Researcher: The target is a catalase-related peroxidase from Pseudomonadota: MLNKVALATSLAIMSTPNLAQEQRSPAQNLDTFEKLFGVTEGKRRNHTKGFCFEGEFKPTDSTVNQLSNSPIFSGTSKVYGRVSHKGGKANPADNQPGHYGLAFQITTADNQIHMMSMNTEHFFPTSTVADFMAFLAAQAEGPEATKAFVKDHPEIQEYKKYHSALSSELHPYEGATYNSINTFYLVNDQGKKTPVRWSFVPSGEHGIVKTPQADFFLDNMQANIKNGGVSWDMVLTLANQDDDILNPHIKWSDDNQKITVARLTVNKAVAESEGICANMNFDPMAISQGFAPSEDPMLAARSAVYAVGLGRRLSEQ

The starting minibinder is: MTKVEQYFKLLAEAFKSPEYQETMALFENATDEEEAAFFEEDGFEILLDQLYDIQHETGVTQWDVV

Computed backbone of the complex, before any changes:
Amino acid sequence: MLNKVALATSLAIMSTPNLAQEQRSPAQNLDTFEKLFGVTEGKRRNHTKGFCFEGEFKPTDSTVNQLSNSPIFSGTSKVYGRVSHKGGKANPADNQPGHYGLAFQITTADNQIHMMSMNTEHFFPTSTVADFMAFLAAQAEGPEATKAFVKDHPEIQEYKKYHSALSSELHPYEGATYNSINTFYLVNDQGKKTPVRWSFVPSGEHGIVKTPQADFFLDNMQANIKNGGVSWDMVLTLANQDDDILNPHIKWSDDNQKITVARLTVNKAVAESEGICANMNFDPMAISQGFAPSEDPMLAARSAVYAVGLGRRLSEQ
Amino acid sequence: MTKVEQYFKLLAEAFKSPEYQETMALFENATDEEEAAFFEEDGFEILLDQLYDIQHETGVTQWDVV
């Protein structure tokens, strides 16, 4: 069980601006990843297995322009992106259920850049990180400790009910829904900010069409591109007045207003060695006008970790 | 060994590893703000990546065993 031990109040009462402890740097955080997962030279330290795609981003509902003056909502844009497995291991098998990432760069006709990075999960099973740590510790003790812990934690019981209602079938990258996790503001011509989250939802079934094996997701997406296309709809979820917009661990209600605003279409998928995505950084803070980051501190932290990881990857080539 | 037994074995090994114990030790004396910033930045991702790797290896999730 993780025990939080706050510094003694006498240290806080001293009111010195020179704290005894420093925040971990992005490089220290990446060093921790490398200790846990090892280094695959020239590869990403997290989301290691994946491949490149290119395609288009096209707005599908002009009412979004009332919320955002972003050029990504004004016309068709070029996309270069990456789909990946979550985790640090180099070769997770494609024929086992997993968690995935979707990231891409949008380049508008007038050469503005907008990046997005999304994952298949979208909320935390506990209201605090300490409770999540205690849940993992109970699991490390074994199944009896786990059962006892869950009995005392209604939030985990509620998350289990939600998760049990989800399909456990194997999905290819193109068949999964990907979520922004963090809150952003849409910004209109009058400077009005609207807090949103979004999901990229498959526009069709996009199922398994190749024989499942350890490495088949690239071939599967290429076949789906040929056999009807691969696309996601970008679905905005608007915050309600009382929603917590700064905590990505808190799920908003399923009843929040949703608006389908754009479509991401994949025209081509290639191995990472043949595409350009290995050398790209998909910074969630690299956004166009008409978007602004929320005050969620995780957005800046994610951007810094990605930049260090890219620099190490490029230096190892 | 069953896949569920493998899941619990791998998770126990991960939490007893020197790398995990070093990570946990960073939190023992951190302020609440420092701890929250670490978990918001990468500590949660580290723990999730361990969990995802175990789930992927075994085909068993923590939700299957509770």

Modeller: All structures and outcomes here come from computational predictions, not measurements.

Researcher: What does D42Q/F44L do?

Modeller: Predicted affinity is lower, so the start remains the parent sequence. Binder loop residue D42 has no stable target contact, while F44 in helix 4 rests against target F124 and F132. Losing that aromatic packing may matter, but the variant cannot be placed reliably, and neither mutation is isolated.

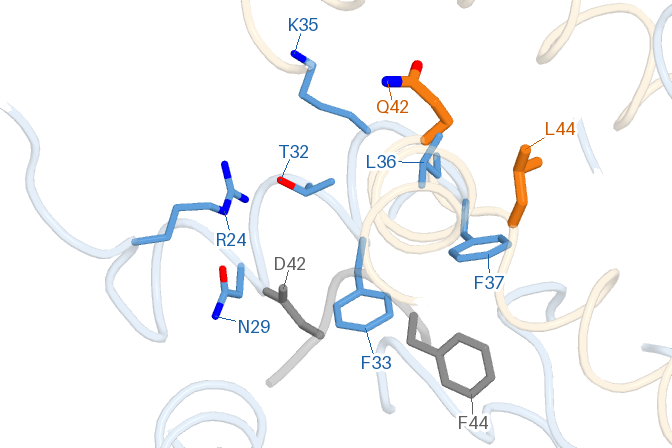
D42Q/F44L is overlaid on the parent pose, with old side chains gray, new ones orange and target residues, including F33, L36 and F37, blue. The close-ups each come from a single predicted structure, whose polar contacts are dashed; the text goes by what most predictions agree on, which may be fewer bonds.

Researcher: And F8Y/D42G?

Modeller: The pair is predicted to improve binding and becomes the parent sequence. In helix 1, Y8 keeps phenylalanine's contacts with target Q139, G142 and P143 and adds T146. G42 makes no lasting contact. The binder shifts, its D53 gaining a hydrogen bond to the target G88 backbone and its Y52 losing one to target E121. Either mutation could be responsible.

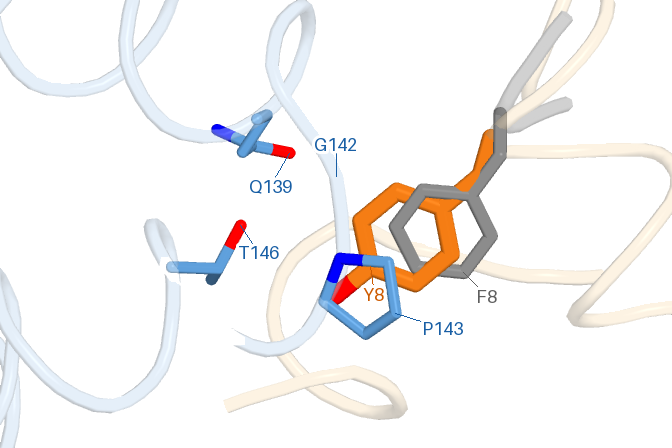
F8Y appears beside target Q139, G142, P143 and T146.

Researcher: How does L11K/A25F/W63F fare?

Modeller: It is expected to be a much weaker binder and is dropped. Binder L11 lies against target Q139 and A140, A25 in helix 2 only grazes the target, and loop residue W63 meets target Y159, K160 and H163. Adding charge or shrinking the ring could spoil packing, but the new pose is uncertain and the effects are inseparable.

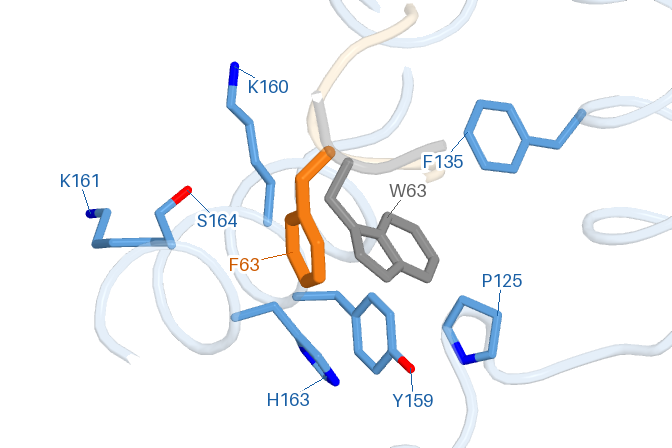
W63F is overlaid on the parent pose near target Y159, K160 and H163.

Researcher: What about D49T?

Modeller: Predicted affinity is lower, so D49 stays. This helix 4 aspartate forms a salt bridge with target R45 and touches G87 and G88. Threonine's contacts are unresolved, but a neutral side chain cannot replace that charge pairing, which probably explains the loss.

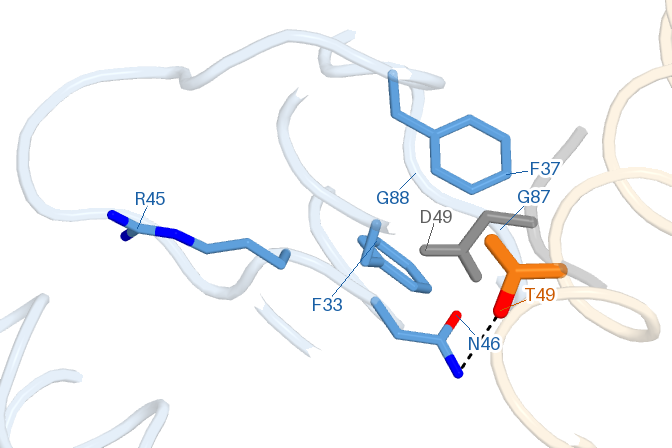
D49T is shown with target R45, G87 and G88.

Researcher: What happens with L11V?

Modeller: It is predicted to impair binding and is set aside. Leucine reaches from helix 1 to target Q139 and A140. No dependable pose emerges for valine, though its shorter reach and lower helix propensity are plausible causes.

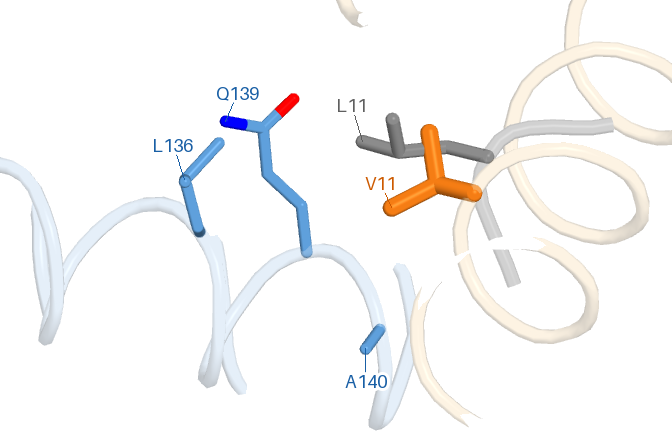
L11V is drawn with target L136, Q139 and A140.

Researcher: And Q55F?

Modeller: Predicted affinity is far lower, so Q55 is retained. From helix 4, it hydrogen-bonds to target H99. Phenylalanine cannot make that bond and may be too bulky, although its placement is uncertain.

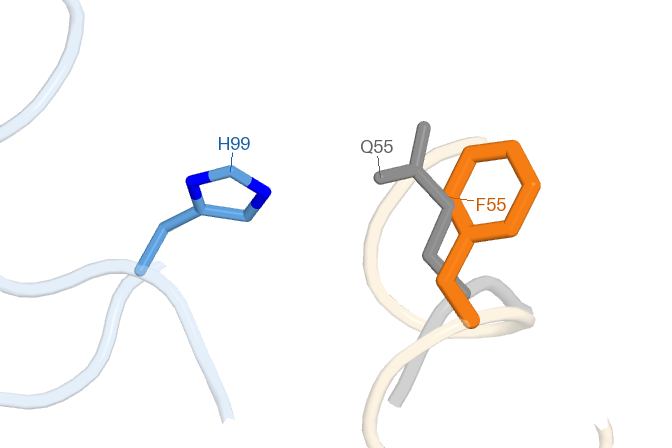
Q55F is superimposed on the parent pose beside target H99.

Researcher: What does D49I give?

Modeller: An expected much weaker binder, also discarded, with no reliable pose. Like threonine, isoleucine forfeits the salt bridge to target R45. Its larger penalty may reflect a wholly nonpolar group facing that arginine and the neighboring glycine backbone.

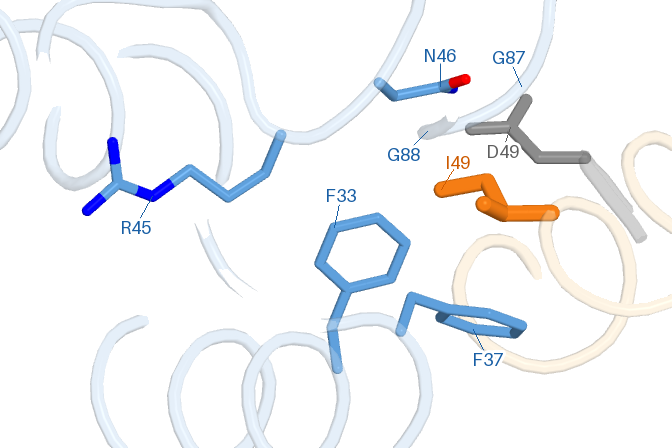
D49I appears with target R45, G87 and G88.

Researcher: How about L11P?

Modeller: It is predicted to impair binding severely, so leucine stays. The new contacts are unclear, but proline probably distorts helix 1 besides giving up packing against target Q139 and A140. That would fit its faring worse than valine.

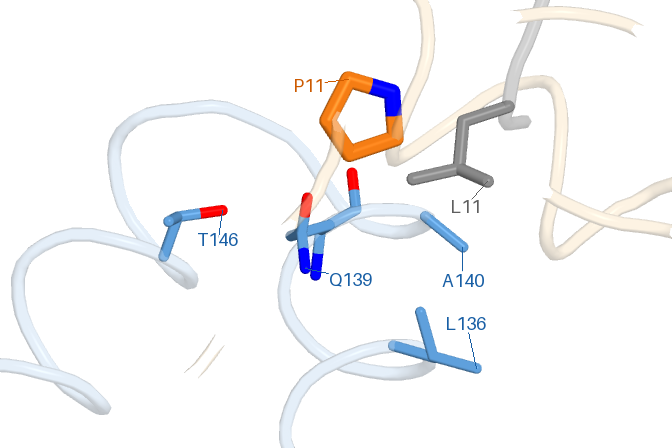
L11P is overlaid on the parent pose near target L136, Q139 and A140.

Researcher: And Y52F?

Modeller: Predicted affinity is lower, and tyrosine is kept. In helix 4, Y52 lies against target K86 and H99, while the variant has no trustworthy pose. Only the hydroxyl is removed, yet its bond to target E121 is already absent in the parent sequence, so the contacts don't explain this result.

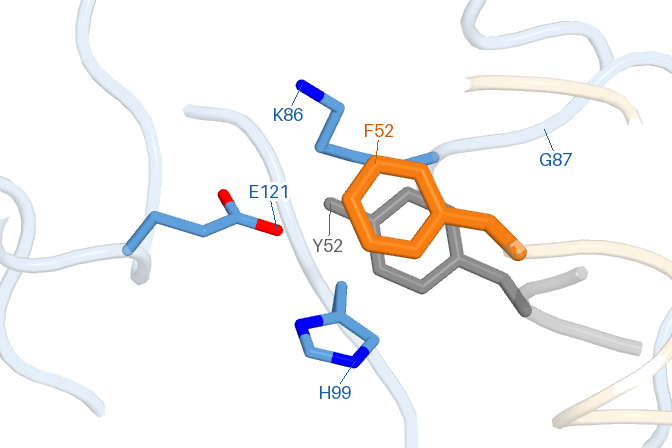
Y52F is shown among target K86, H99 and E121.

Researcher: What comes of the trial with E34D/F39Y/E41S?

Modeller: Predicted affinity is much higher, making this the parent sequence. All three sit in helix 3. Both glutamates merely brush the target, whereas D34 hydrogen-bonds to target N29 and S41 meets target F33. Y39 keeps the contact with target V129 and adds M298. The pose shifts, bringing binder T23 against target M133 and binder F27 against V129. Shorter side chains may allow a closer fit, but no single mutation can be credited.

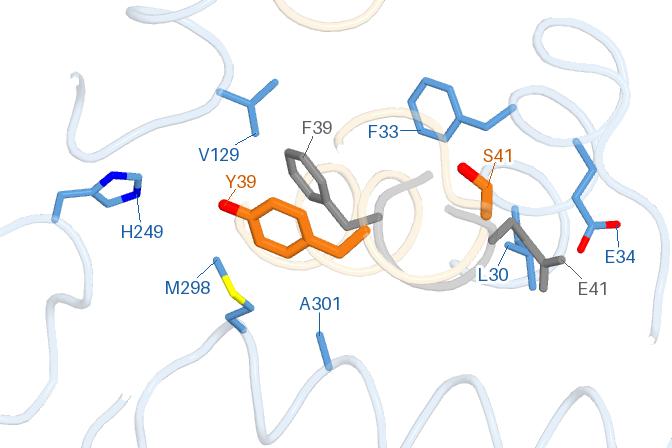
F39Y/E41S is drawn with target F33, V129 and M298.

Researcher: What does F38L do?

Modeller: It is expected to be a far weaker binder and is dropped. F38 in helix 3 nestles among target F33, F37 and V129, whereas leucine only skims N29. The binder shifts, and its D34 loses the hydrogen bond to N29. The large ring seems to anchor helix 3 on this hydrophobic patch.

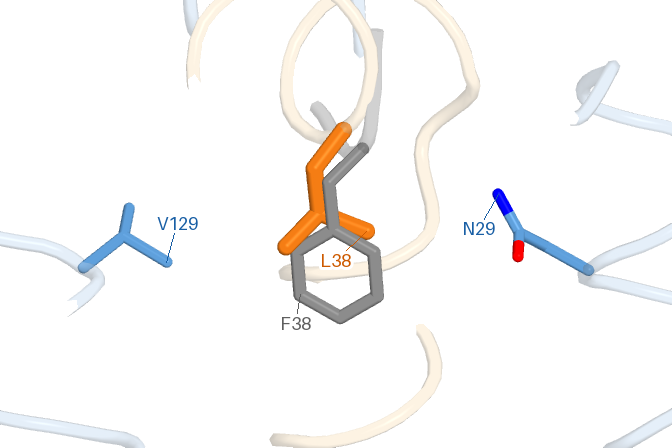
F38L appears near target N29 and V129, with the old binder laid onto the new pose.

Researcher: And T23W/D34Y?

Modeller: Together they are predicted to impair binding greatly, so neither is kept. Binder position 23, in helix 2, trades target M133 for F33, and position 34 trades its hydrogen bond with target N29 for contact with Q21. The added bulk may drive the accompanying shift in pose, though each mutation's share is unknown.

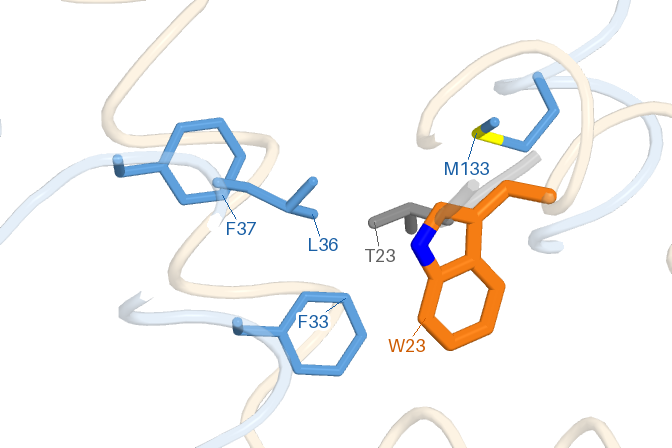
T23W is shown with target F33, L36, F37 and M133.

Researcher: How does L26V fare?

Modeller: It is expected to be a stronger binder and becomes the parent sequence. Leucine in helix 2 contacts target F33, while valine meets R24, N29 and T32 as well. Binder T23 also gains contact with F33, although W63 loses target P125. The compact side chain may let this helix sit more snugly.

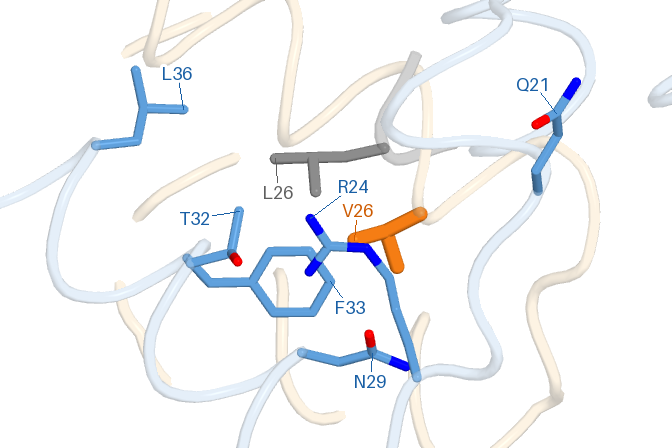
L26V is drawn beside target R24, N29, T32 and F33.

Researcher: What about F27M/Q62F?

Modeller: Predicted affinity is far lower, and the pair is discarded. In helix 2, M27 retains phenylalanine's contacts with target F33, V129, A130 and M133. Binder loop position 62 goes from glancing contacts to resting against target F135. Elsewhere, binder Y39 and Q55 lose hydrogen bonds to target H249 and H99, respectively. Those losses may matter, as the local contacts don't explain the drop.

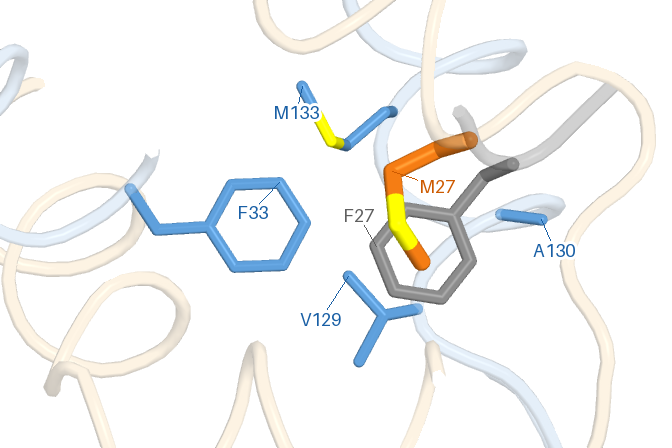
F27M appears among target F33, V129, A130 and M133.

Researcher: And E28R?

Modeller: It is predicted to impair binding sharply and is not kept. E28 in helix 2 has no persistent target contact, while arginine hydrogen-bonds to the target S315 backbone in a different pose. Reversing the charge may favor another, poorer arrangement.

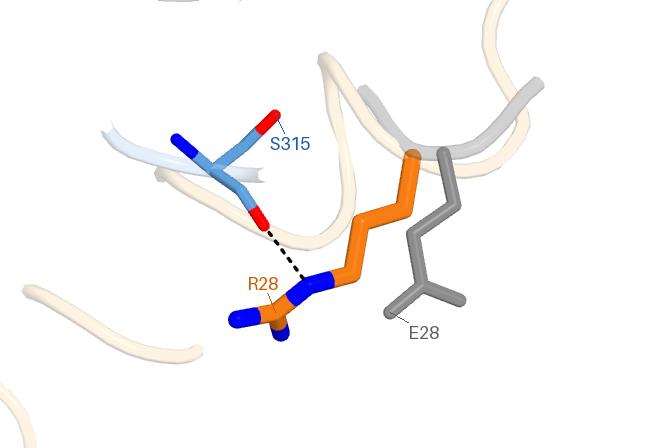
E28R is shown with target S315, with the old binder laid onto the new pose.

Researcher: Which design is best overall?

Modeller: The one carrying F8Y/L26V/E34D/F39Y/E41S/D42G, with a confidently modelled interface and much higher predicted affinity than the start: MTKVEQYYKLLAEAFKSPEYQETMAVFENATDEDEAAFYESGGFEILLDQLYDIQHETGVTQWDVV

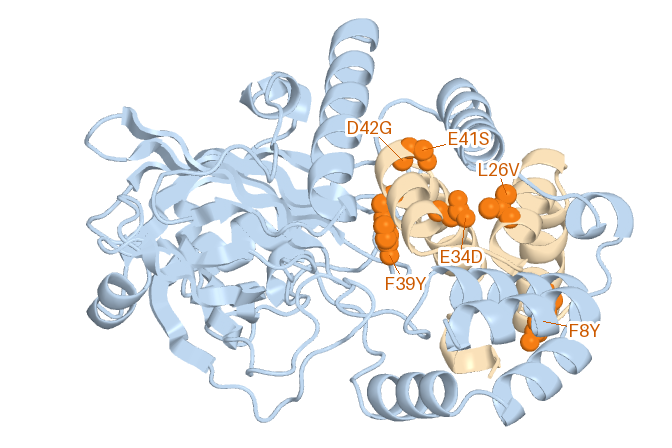
The final complex shows the target in pale blue, the binder in pale orange and the changed side chains as orange spheres.

Researcher: What does this target want from a binder?

Modeller: The predictions favor hydrophobic cover over target F33, V129, F132 and M133, supplied by binder aromatics F27, F38 and F44, with compact V26 alongside. Of these, only positions 26 and 38 are tested alone. Binder Y8, D34, Y39, S41 and G42 are favored within their combinations, and L11 suits target Q139 and A140.

Along binder helix 4, they favor polar groups: an acidic D49 near the target arginines, pairing with R44 in the final model, tyrosine at 52, and Q55 bonding to target H99. They disfavor making those positions nonpolar, shrinking F38, putting valine or proline at 11, and placing arginine at 28.